Sequential swaps in a designed minibinder against a Longimonas peptidyl-prolyl isomerase

The target is a peptidyl-prolyl cis-trans isomerase from Longimonas, an enzyme of the class that interconverts the cis and trans forms of the peptide bond before proline. The sequence used here may be one domain of it.

Target sequence: MPSTTVATAQPGDTVEIDFVGRFEDGEVFDSSEERGPITFTIGGEAVIEGLQNIVKGMEPGETKAEEVPPEHAYGHRRSDMVKEIERAHLPDDMDPEVGVALRLRLDNGRRVKAFVSKMTEDTVTIDANHPLAGQTLTFEVTLNAILDEEPVGEAE

The starting design is a 78-residue minibinder, mostly helical, with a long C-terminal tail.

Starting design: QPEFADLSDEEREEFRRRIFKVILEIARENGYDPLFALMPPEAFLEQLDDKLMEQLSERMVSGPAFYKYAAPWIDLPQ

Predicted starting complex, target first:
């Protein structure tokens, strides 16, 4: 049986990982414990860059925990994605509350999805940023396997 | 109307966390792609379909009127 140097995860590899994702204060926002391990190809667009950067160079069985800054996670918050609109511009039968998701068609024809973040008597503030934009996150990652082939859909 | 709110920065962050966690709950319950919540921000926002946004609004607020308002596209005047 040949002595095999354990390969490390590299761009182009499909990997299976377990993970725990935490907010900066340690609260868990997502984990593979609840929904099983995940599979993705390194160097693609399937997952945020920061998670891929943790996995690169890992050996199967290795666990790493790293902070992921906004530029490698869900981006920085953009103030130009937050707008105050007049309530008079909303449909008369609409009664929005903070937390409502809105679908807006702008005057330049663009369509945006946004969340109501603030209200006054005369205005509603909408926020089209990703909910976790601007946050530094922590991921603890275990590399379970490096897969050489794209999974084949064999239903059994 | 109880919907008049001016949240502190801390309250806004807690609100955003709740939005994201509720989105994850909906995705898990409805068989969305296991990678959905880990997608880059542009891909994530593109995949917020109408069904998910309606369920999100129902869970974030209590009134049935919000469901109606979350569904239609709203034209903003110039």
């Amino acid at each position: 049986m040949p002595s095999t140097t354990v390969a490390t995860a590299q761009p182009g590899d499909t990997v299976e990982i377990d993970f725990v994702g935490r907010f900066e204060d340690g609260e868990v926002f997502d984990s593979s414990e609840e929904r099983g391990p995940i599979t993705f190809t390194i160097g693609g667009e399937a997952v945020i860059e920061g998670l891929q950067n943790i996995v690169k160079g890992m050996e199967p069985g290795e666990t790493k925990a790293e902070e992921v800054p906004p530029e490698h996670a869900y981006g920085h918050r953009r103030s130009d994605m937050v707008k105050e609109i007049e309530r008079a511009h909303l449909p008369d039968d609409m009664d929005p509350e903070v937390g409502v998701a809105l679908r807006l068609r702008l005057d330049n024809g663009r369509r945006v999805k946004a969340f109501v973040s603030k209200m006054t008597e005369d205005t509603v503030t909408i926020d089209a940023n990703h909910p976790l934009a601007g946050q530094t996150l922590t991921f603890e990652v275990t590399l379970n396997a490096i897969l050489d082939e794209e999974p084949v859909g064999e239903a059994e | 109307q109880p919907e008049f709110a001016d949240l502190s920065d801390e309250e806004r962050e807690e609100f955003r966390r709740r939005i994201f966690k509720v989105i994850l709950e909906i995705a898990r319950e409805n068989g969305y792609d296991p990678l959905f919540a880990l997608m880059p921000p542009e891909a994530f926002l593109e995949q917020l379909d109408d069904k998910l946004m309606e369920q999100l609004s129902e869970r974030m607020v209590s009134g049935p009127a919000f469901y109606k308002y979350a569904a239609p596209w709203i034209d903003l005047p110039q």

In the starting pose, the binder's first helix lays Phe20 on the target's Phe29, His130, Pro131 and Leu132, while its Arg17 forms salt bridges with the target's Asp25 and Glu27. The loop after this helix places Leu35 and Leu38 on a greasy patch that includes the target's Val47. The third helix sets Met53 and Asp50 against the target's Arg103, and the tail runs alongside the target's Arg103 and Arg105, pairing backbone to backbone. Every structure and every effect on binding described here comes from a computed interface score, not from an experiment. Each candidate is compared with the running best, which at first is the starting design.

The first candidate swaps phenylalanine 20 to valine, in the first helix, and tyrosine 69 to histidine, in the fourth. This variant probably binds much less strongly than the running best. Val20 still reaches the target's Pro131 and Leu132 but loses Phe29 and His130. Tyr69 had rested on the target's Met94 and Asp95 and hydrogen-bonded to the backbone of Asp95; His69 keeps no lasting contact. The likely reason is lost aromatic surface, though the two swaps cannot be separated. Neither is carried forward.

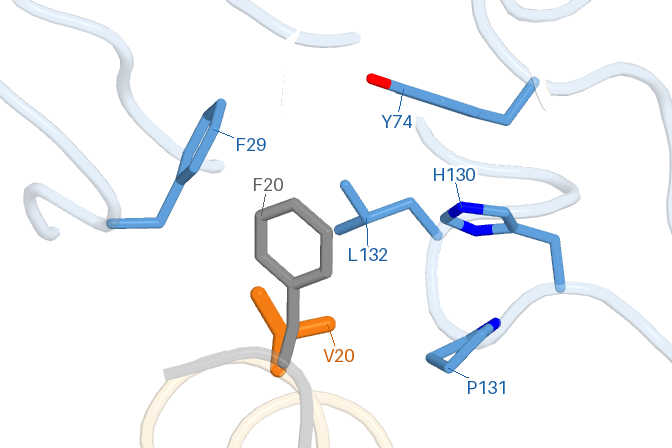
Binder phenylalanine 20 to valine, old side chain gray and new one orange, with the target's Phe29, Tyr74, His130, Pro131 and Leu132 in blue. Here and below, any dashes link polar atoms that lie close in one sampled model; the text goes by what most predictions agree on, which may be fewer bonds.

The next candidate swaps glutamate 3 to tyrosine, in the N-terminal loop, and proline 64 to histidine, in the fourth helix. We'd expect binding to be on par with the running best's. Glu3 makes only slight contact with the target's Val98 and Met119, and Tyr3 grazes Met119 alone. Residue 64 has no lasting target contact before or after. Both positions seem too peripheral to matter much, and the running best stays as it was.

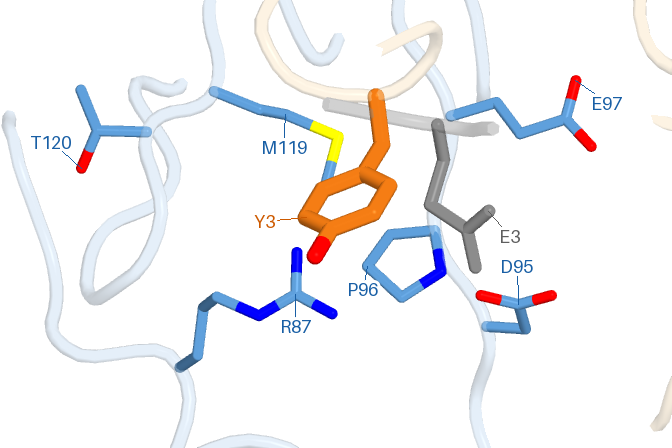
Binder glutamate 3 to tyrosine, with the target's Arg87, Asp95, Pro96, Glu97, Met119 and Thr120.

Another candidate combines glutamate 13 to histidine, in the first helix, with proline 40 to isoleucine and leucine 48 to glutamate, in the loops on either side of the second. Interaction with the target is predicted to be strongly disfavoured. His13 trades a hydrogen bond with the target's Gln135 for simple packing. Ile40 loses Pro40's contacts with Glu45 and Val47, keeping only a slight touch on Ile48. Glu48 gains a salt bridge with the target's Arg111 but gives up a backbone hydrogen bond to Lys113. The new charge pair evidently does not compensate for the losses, whichever swap causes most of them. All three are dropped.

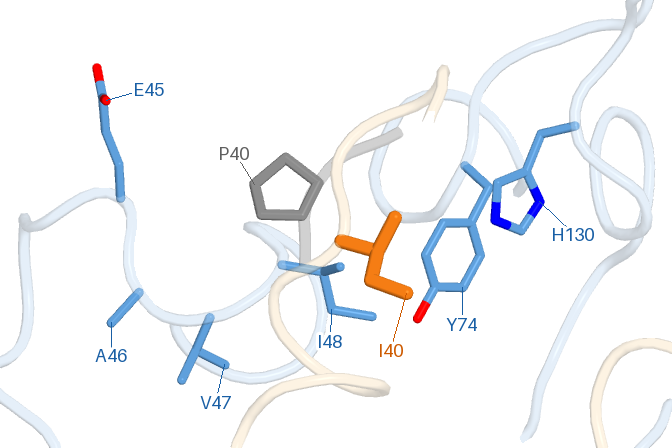
Binder proline 40 to isoleucine, with the target's Glu45, Ala46, Val47, Ile48, Tyr74 and His130.

The fourth candidate carries proline 34 to tryptophan, in the loop after the first helix, alanine 70 to glutamate, at the end of the fourth helix, and tryptophan 73 to glutamate, in the tail. The binder bearing them is predicted to engage the target less tightly than the running best does. Glu70 forms a salt bridge with the target's Arg105, but the backbone hydrogen bond from residue 70 to Arg103 goes. Trp73 had covered the target's Arg103, Leu104 and Arg111; Glu73 holds nothing steadily, and neither does Trp34. The whole binder also shifts, so the loss cannot be pinned on one residue. The running best is unchanged.

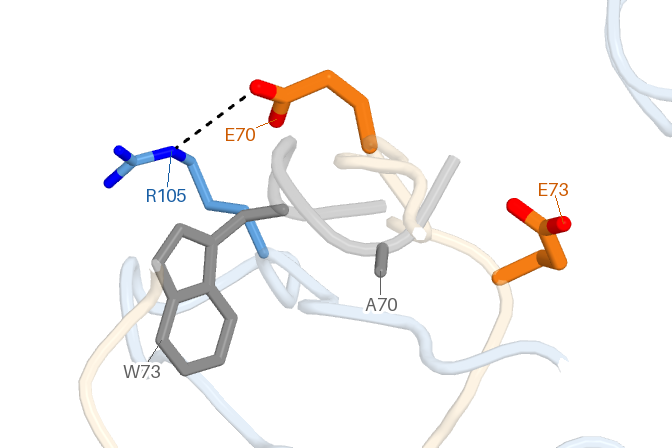
Binder tryptophan 73 to glutamate and alanine 70 to glutamate, with the target's Arg105 and the old binder laid onto the new pose.

Next come alanine 5 to valine, in the N-terminal loop, and aspartate 50 to methionine, in the third helix. This variant probably binds as strongly as the running best. Asp50 forms a salt bridge with the target's Arg103; Met50 loses it but still lies against the same arginine. That remaining packing may offset the lost charge pair. Residue 5 has little contact in either form. Neither swap is kept.

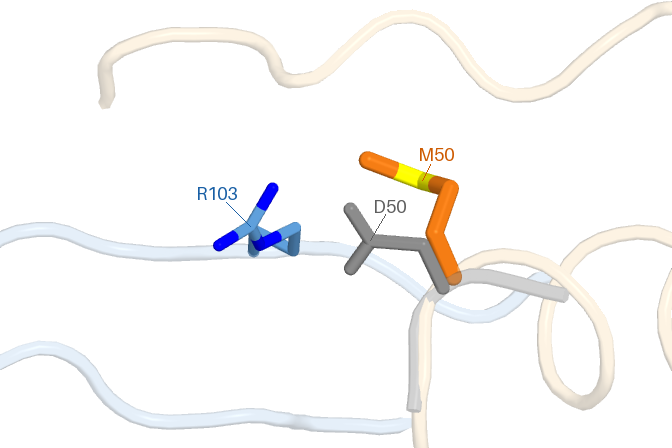
Binder aspartate 50 to methionine, with the target's Arg103.

The following candidate swaps phenylalanine 4 to methionine, near the N-terminus, and alanine 71 to glycine and aspartate 75 to glutamate, both in the tail. We'd expect binding to be on par with the running best's. Met4 keeps the target's Glu121 but leaves Thr120. Gly71 retains the backbone hydrogen bond to Arg103, and Glu75 retains the salt bridge with Arg105, as its unchanged negative charge would suggest. The running best stands.

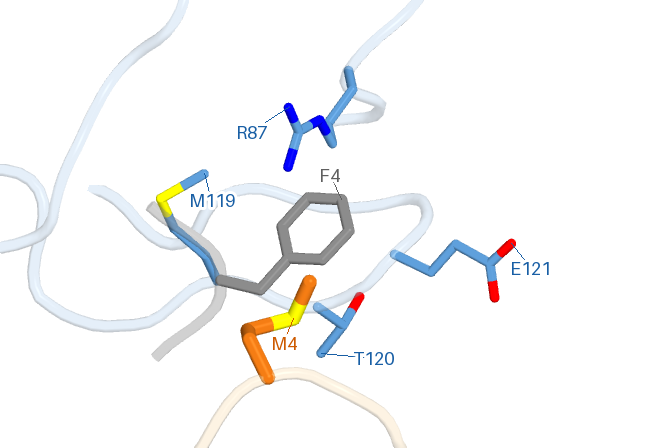
Binder phenylalanine 4 to methionine, with the target's Arg87, Met119, Thr120 and Glu121.

Two swaps in the first helix follow: arginine 16 to glutamine and phenylalanine 20 to arginine. Interaction with the target is predicted to be strongly disfavoured. The model no longer settles on a reliable placement, so there are no new contacts to read. Before the change, Arg16 lies along the target's Arg77 and Pro131 despite the like charge, and Phe20 covers its largely hydrophobic cluster. A charged side chain at 20 is a plausible cause, but glutamine 16 may contribute. Both are dropped.

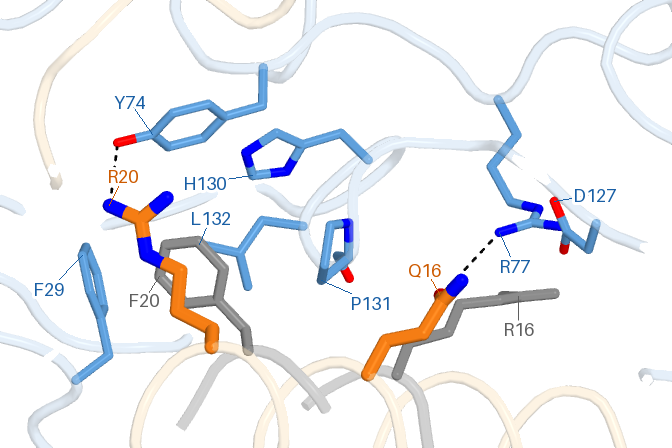
Binder phenylalanine 20 to arginine and arginine 16 to glutamine, with the target's Phe29, Tyr74, Arg77, Asp127, His130, Pro131 and Leu132.

The eighth candidate joins proline 40 to histidine, phenylalanine 44 to valine, in the second helix, and tryptophan 73 to alanine. The binder bearing them is predicted to engage the target far less tightly than the running best does. His40 loses the target's Glu45 and Val47, Val44 loses His130, and Ala73 merely grazes Arg103 and Arg105. Each swap removes packing, and the shortfall probably reflects that combined loss. None is carried forward.

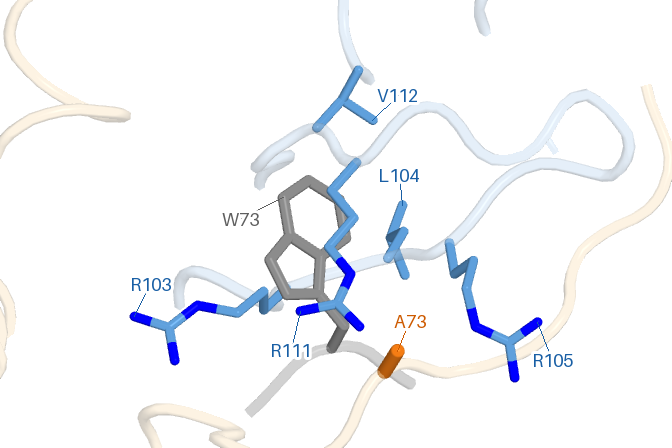
Binder tryptophan 73 to alanine, with the target's Arg103, Leu104, Arg105, Arg111 and Val112.

Now phenylalanine 20 becomes glutamate and alanine 71 becomes aspartate. This variant probably binds much less strongly than the running best. Glu20 retains only the target's Leu132 out of Phe20's four partners, and Asp71 exchanges a backbone hydrogen bond to Arg103 for a glancing touch. A negative charge suits the hydrophobic surface under residue 20 poorly, which may account for part of the loss. The running best remains the starting design.

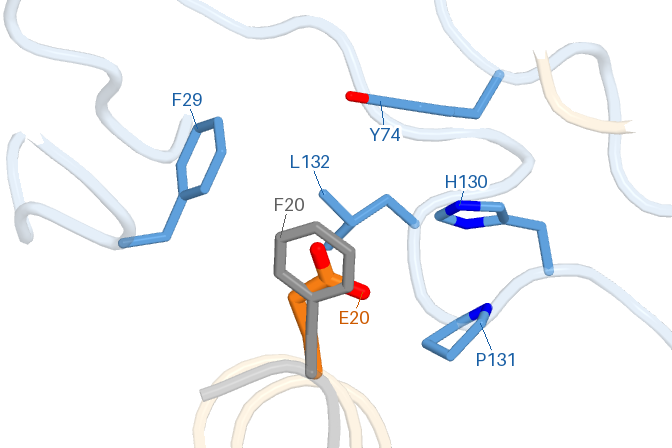
Binder phenylalanine 20 to glutamate, with the target's Phe29, Tyr74, His130, Pro131 and Leu132.

The tenth candidate takes phenylalanine 20 to histidine, serine 57 to threonine, in the third helix, and proline 72 to alanine, in the tail. We'd expect binding to be stronger than the running best's. His20 keeps the target's Phe29 and Leu132 but leaves His130 and Pro131. Thr57 preserves the side-chain hydrogen bond to the backbone of Ala101, and residue 72 still only skims Arg103. Histidine keeps an aromatic ring at position 20, but the contacts alone do not explain the gain or assign it to one swap. All three are carried forward in the new running best.

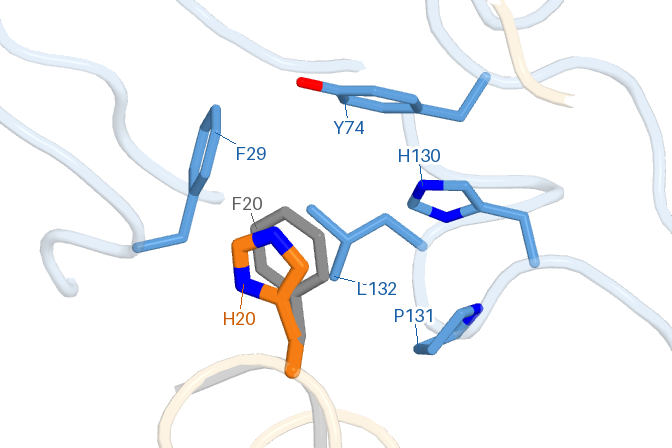
Binder phenylalanine 20 to histidine, with the target's Phe29, Tyr74, His130, Pro131 and Leu132.

On that background, glutamate 13 goes to histidine, leucine 35 to valine, in the loop after the first helix, and phenylalanine 44 to leucine. Interaction with the target is predicted to be strongly disfavoured. No dependable placement emerges. In the running best, Glu13 hydrogen-bonds to the target's Gln135, Leu35 fills against Ile38, Phe40 and Val47, and Phe44 rests on His130. Smaller side chains at 35 and 44 may leave those surfaces underfilled, though the trio cannot be untangled. The three swaps are set aside.

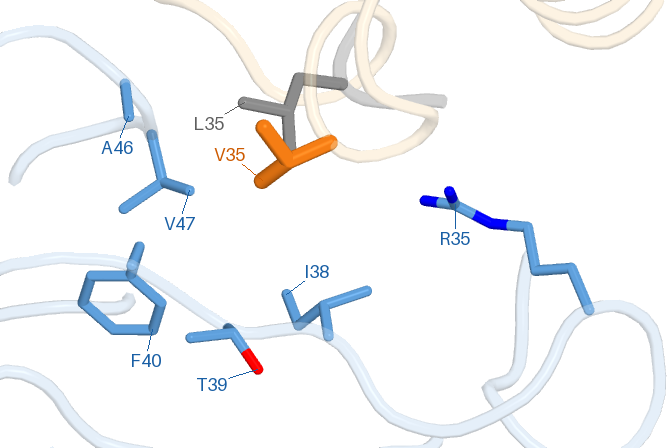
Binder leucine 35 to valine, with the target's Arg35, Ile38, Thr39, Phe40, Ala46 and Val47.

Glutamate 3 to tyrosine returns, now alongside methionine 53 to leucine, in the third helix. The binder bearing both is predicted to engage the target as tightly as the running best does. Leu53 keeps all of Met53's partners, the target's Ala101, Arg103 and Lys113, as a hydrophobic side chain of similar size plausibly would. Tyr3 makes no lasting contact. Thr57 loses its hydrogen bond to Ala101 in this model, without a clear cost. The running best is retained.

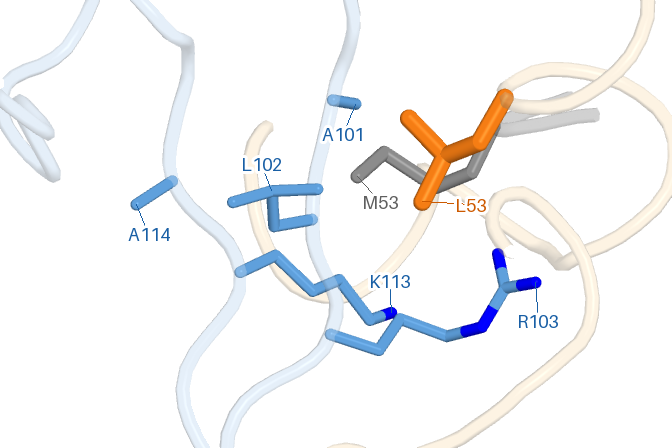
Binder methionine 53 to leucine, with the target's Ala101, Leu102, Arg103, Lys113 and Ala114.

Two loop prolines change next, proline 34 to isoleucine and proline 40 to alanine. This variant probably binds much less strongly than the running best. Again the predicted placement is unreliable. Pro34 had offered a backbone hydrogen bond to the target's Arg35, and Pro40 had packed against Glu45 and Val47. Losing two rigid prolines may loosen the loop, but the contacts cannot confirm it. Neither swap is kept.

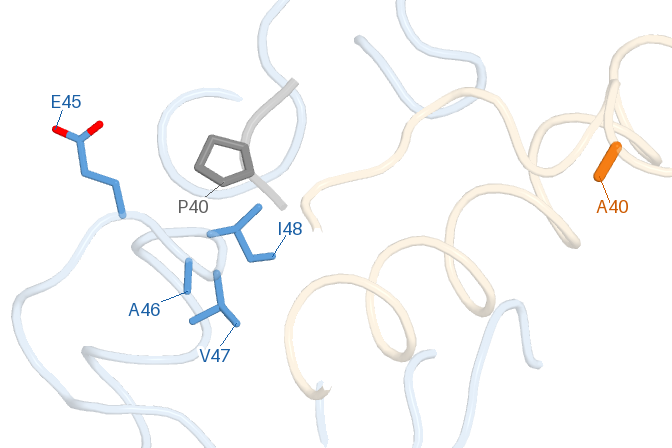
Binder proline 40 to alanine, with the target's Glu45, Ala46, Val47 and Ile48 and the variant laid onto the earlier design's pose.

Near the N-terminus, alanine 5 to leucine is paired with leucine 7 to tyrosine. We'd expect binding to be on par with the running best's. Leu5 gives up backbone pairing with the target's Met119 and packs on Thr120 instead, while Tyr7 turns a slight touch on Val98 into real packing. These gains and losses seem roughly to cancel. The running best does not change.

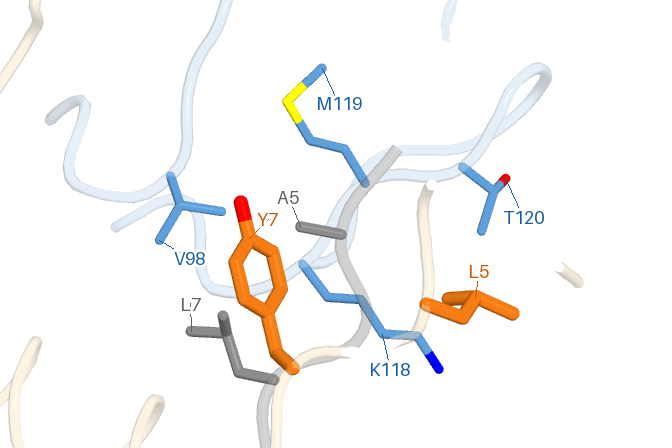
Binder alanine 5 to leucine and leucine 7 to tyrosine, with the target's Val98, Lys118, Met119 and Thr120 and the old binder laid onto the new pose.

The next candidate swaps alanine 37 to proline, in the loop before the second helix, and leucine 45 to methionine, within that helix. Interaction with the target is predicted to be favoured over the running best's. Pro37 keeps the backbone hydrogen bond to the target's Tyr74 and adds packing on Arg35. Leu45 had only slight contacts; Met45 packs on Phe115, Asn129 and His130. The added contact surface is a likely reason, shared between the swaps. Both join the running best.

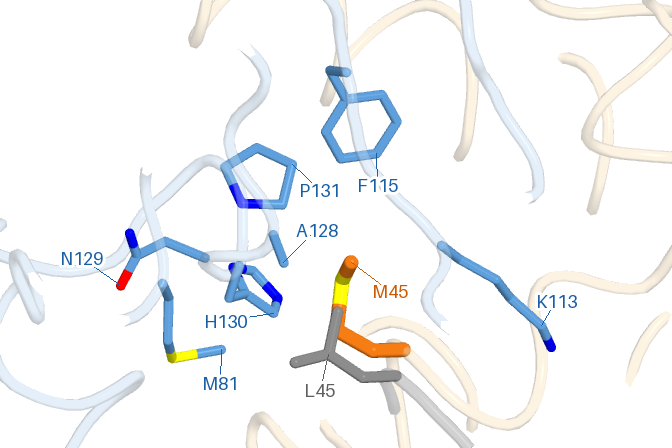
Binder leucine 45 to methionine, with the target's Met81, Lys113, Phe115, Ala128, Asn129, His130 and Pro131.

The sixteenth candidate combines arginine 16 to aspartate, leucine 48 to tyrosine and phenylalanine 66 to methionine, the last in the fourth helix. The binder bearing them is predicted to engage the target less tightly than the running best does. Asp16 loses the packing on Arg77 without forming a salt bridge there. Tyr48 keeps its backbone hydrogen bond to Lys113 and adds packing on Lys113 and Phe115. Met66 holds the target's Met94, Asp95, Pro96 and Val100 but loses Leu102. Reduced packing at 16 and 66 may outweigh the gain at 48. These swaps are not carried forward.

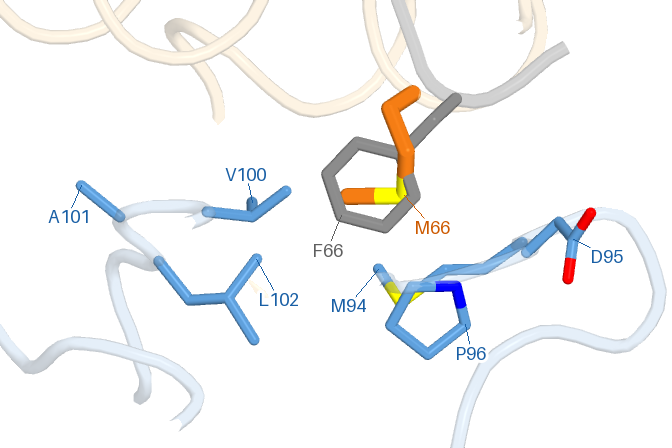
Binder phenylalanine 66 to methionine, with the target's Met94, Asp95, Pro96, Val100, Ala101 and Leu102.

The overall best is therefore the running best from the fifteenth candidate. It differs from the starting design by phenylalanine 20 to histidine, alanine 37 to proline, leucine 45 to methionine, serine 57 to threonine and proline 72 to alanine, and is predicted to bind better than that design.

Final design: QPEFADLSDEEREEFRRRIHKVILEIARENGYDPLFPLMPPEAFMEQLDDKLMEQLTERMVSGPAFYKYAAAWIDLPQ

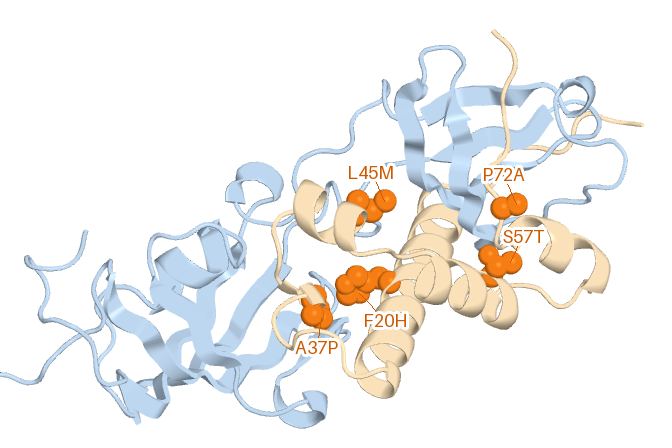
The whole final complex, target pale blue and binder pale orange, with the side chains that differ from the start as orange spheres.

Taken together, the predictions favor a binder that keeps an aromatic side chain at position 20, against the target's Phe29 and Leu132. Phenylalanine and histidine both serve there, whereas valine, arginine and glutamate appear only in much weaker variants, always with a companion swap. They also favor proline at 34 and 40, leucine at 35, phenylalanine at 44 and tryptophan at 73, since every replacement tried there falls in a weaker combination, although none was tested alone. Position 45 seems to welcome a long, flexible hydrophobic side chain such as methionine, and position 53 accepts methionine or leucine. Along the tail, an acid at 75 suits the target's Arg105, and aspartate and glutamate do equally well. At 50, an acid can pair with Arg103, yet methionine is predicted to cost little. Positions 3 and 5 tolerate change. What to avoid, on this evidence, is putting charge at 20, trimming the hydrophobic side chains that cover the target, or counting on one new salt bridge to repay lost packing.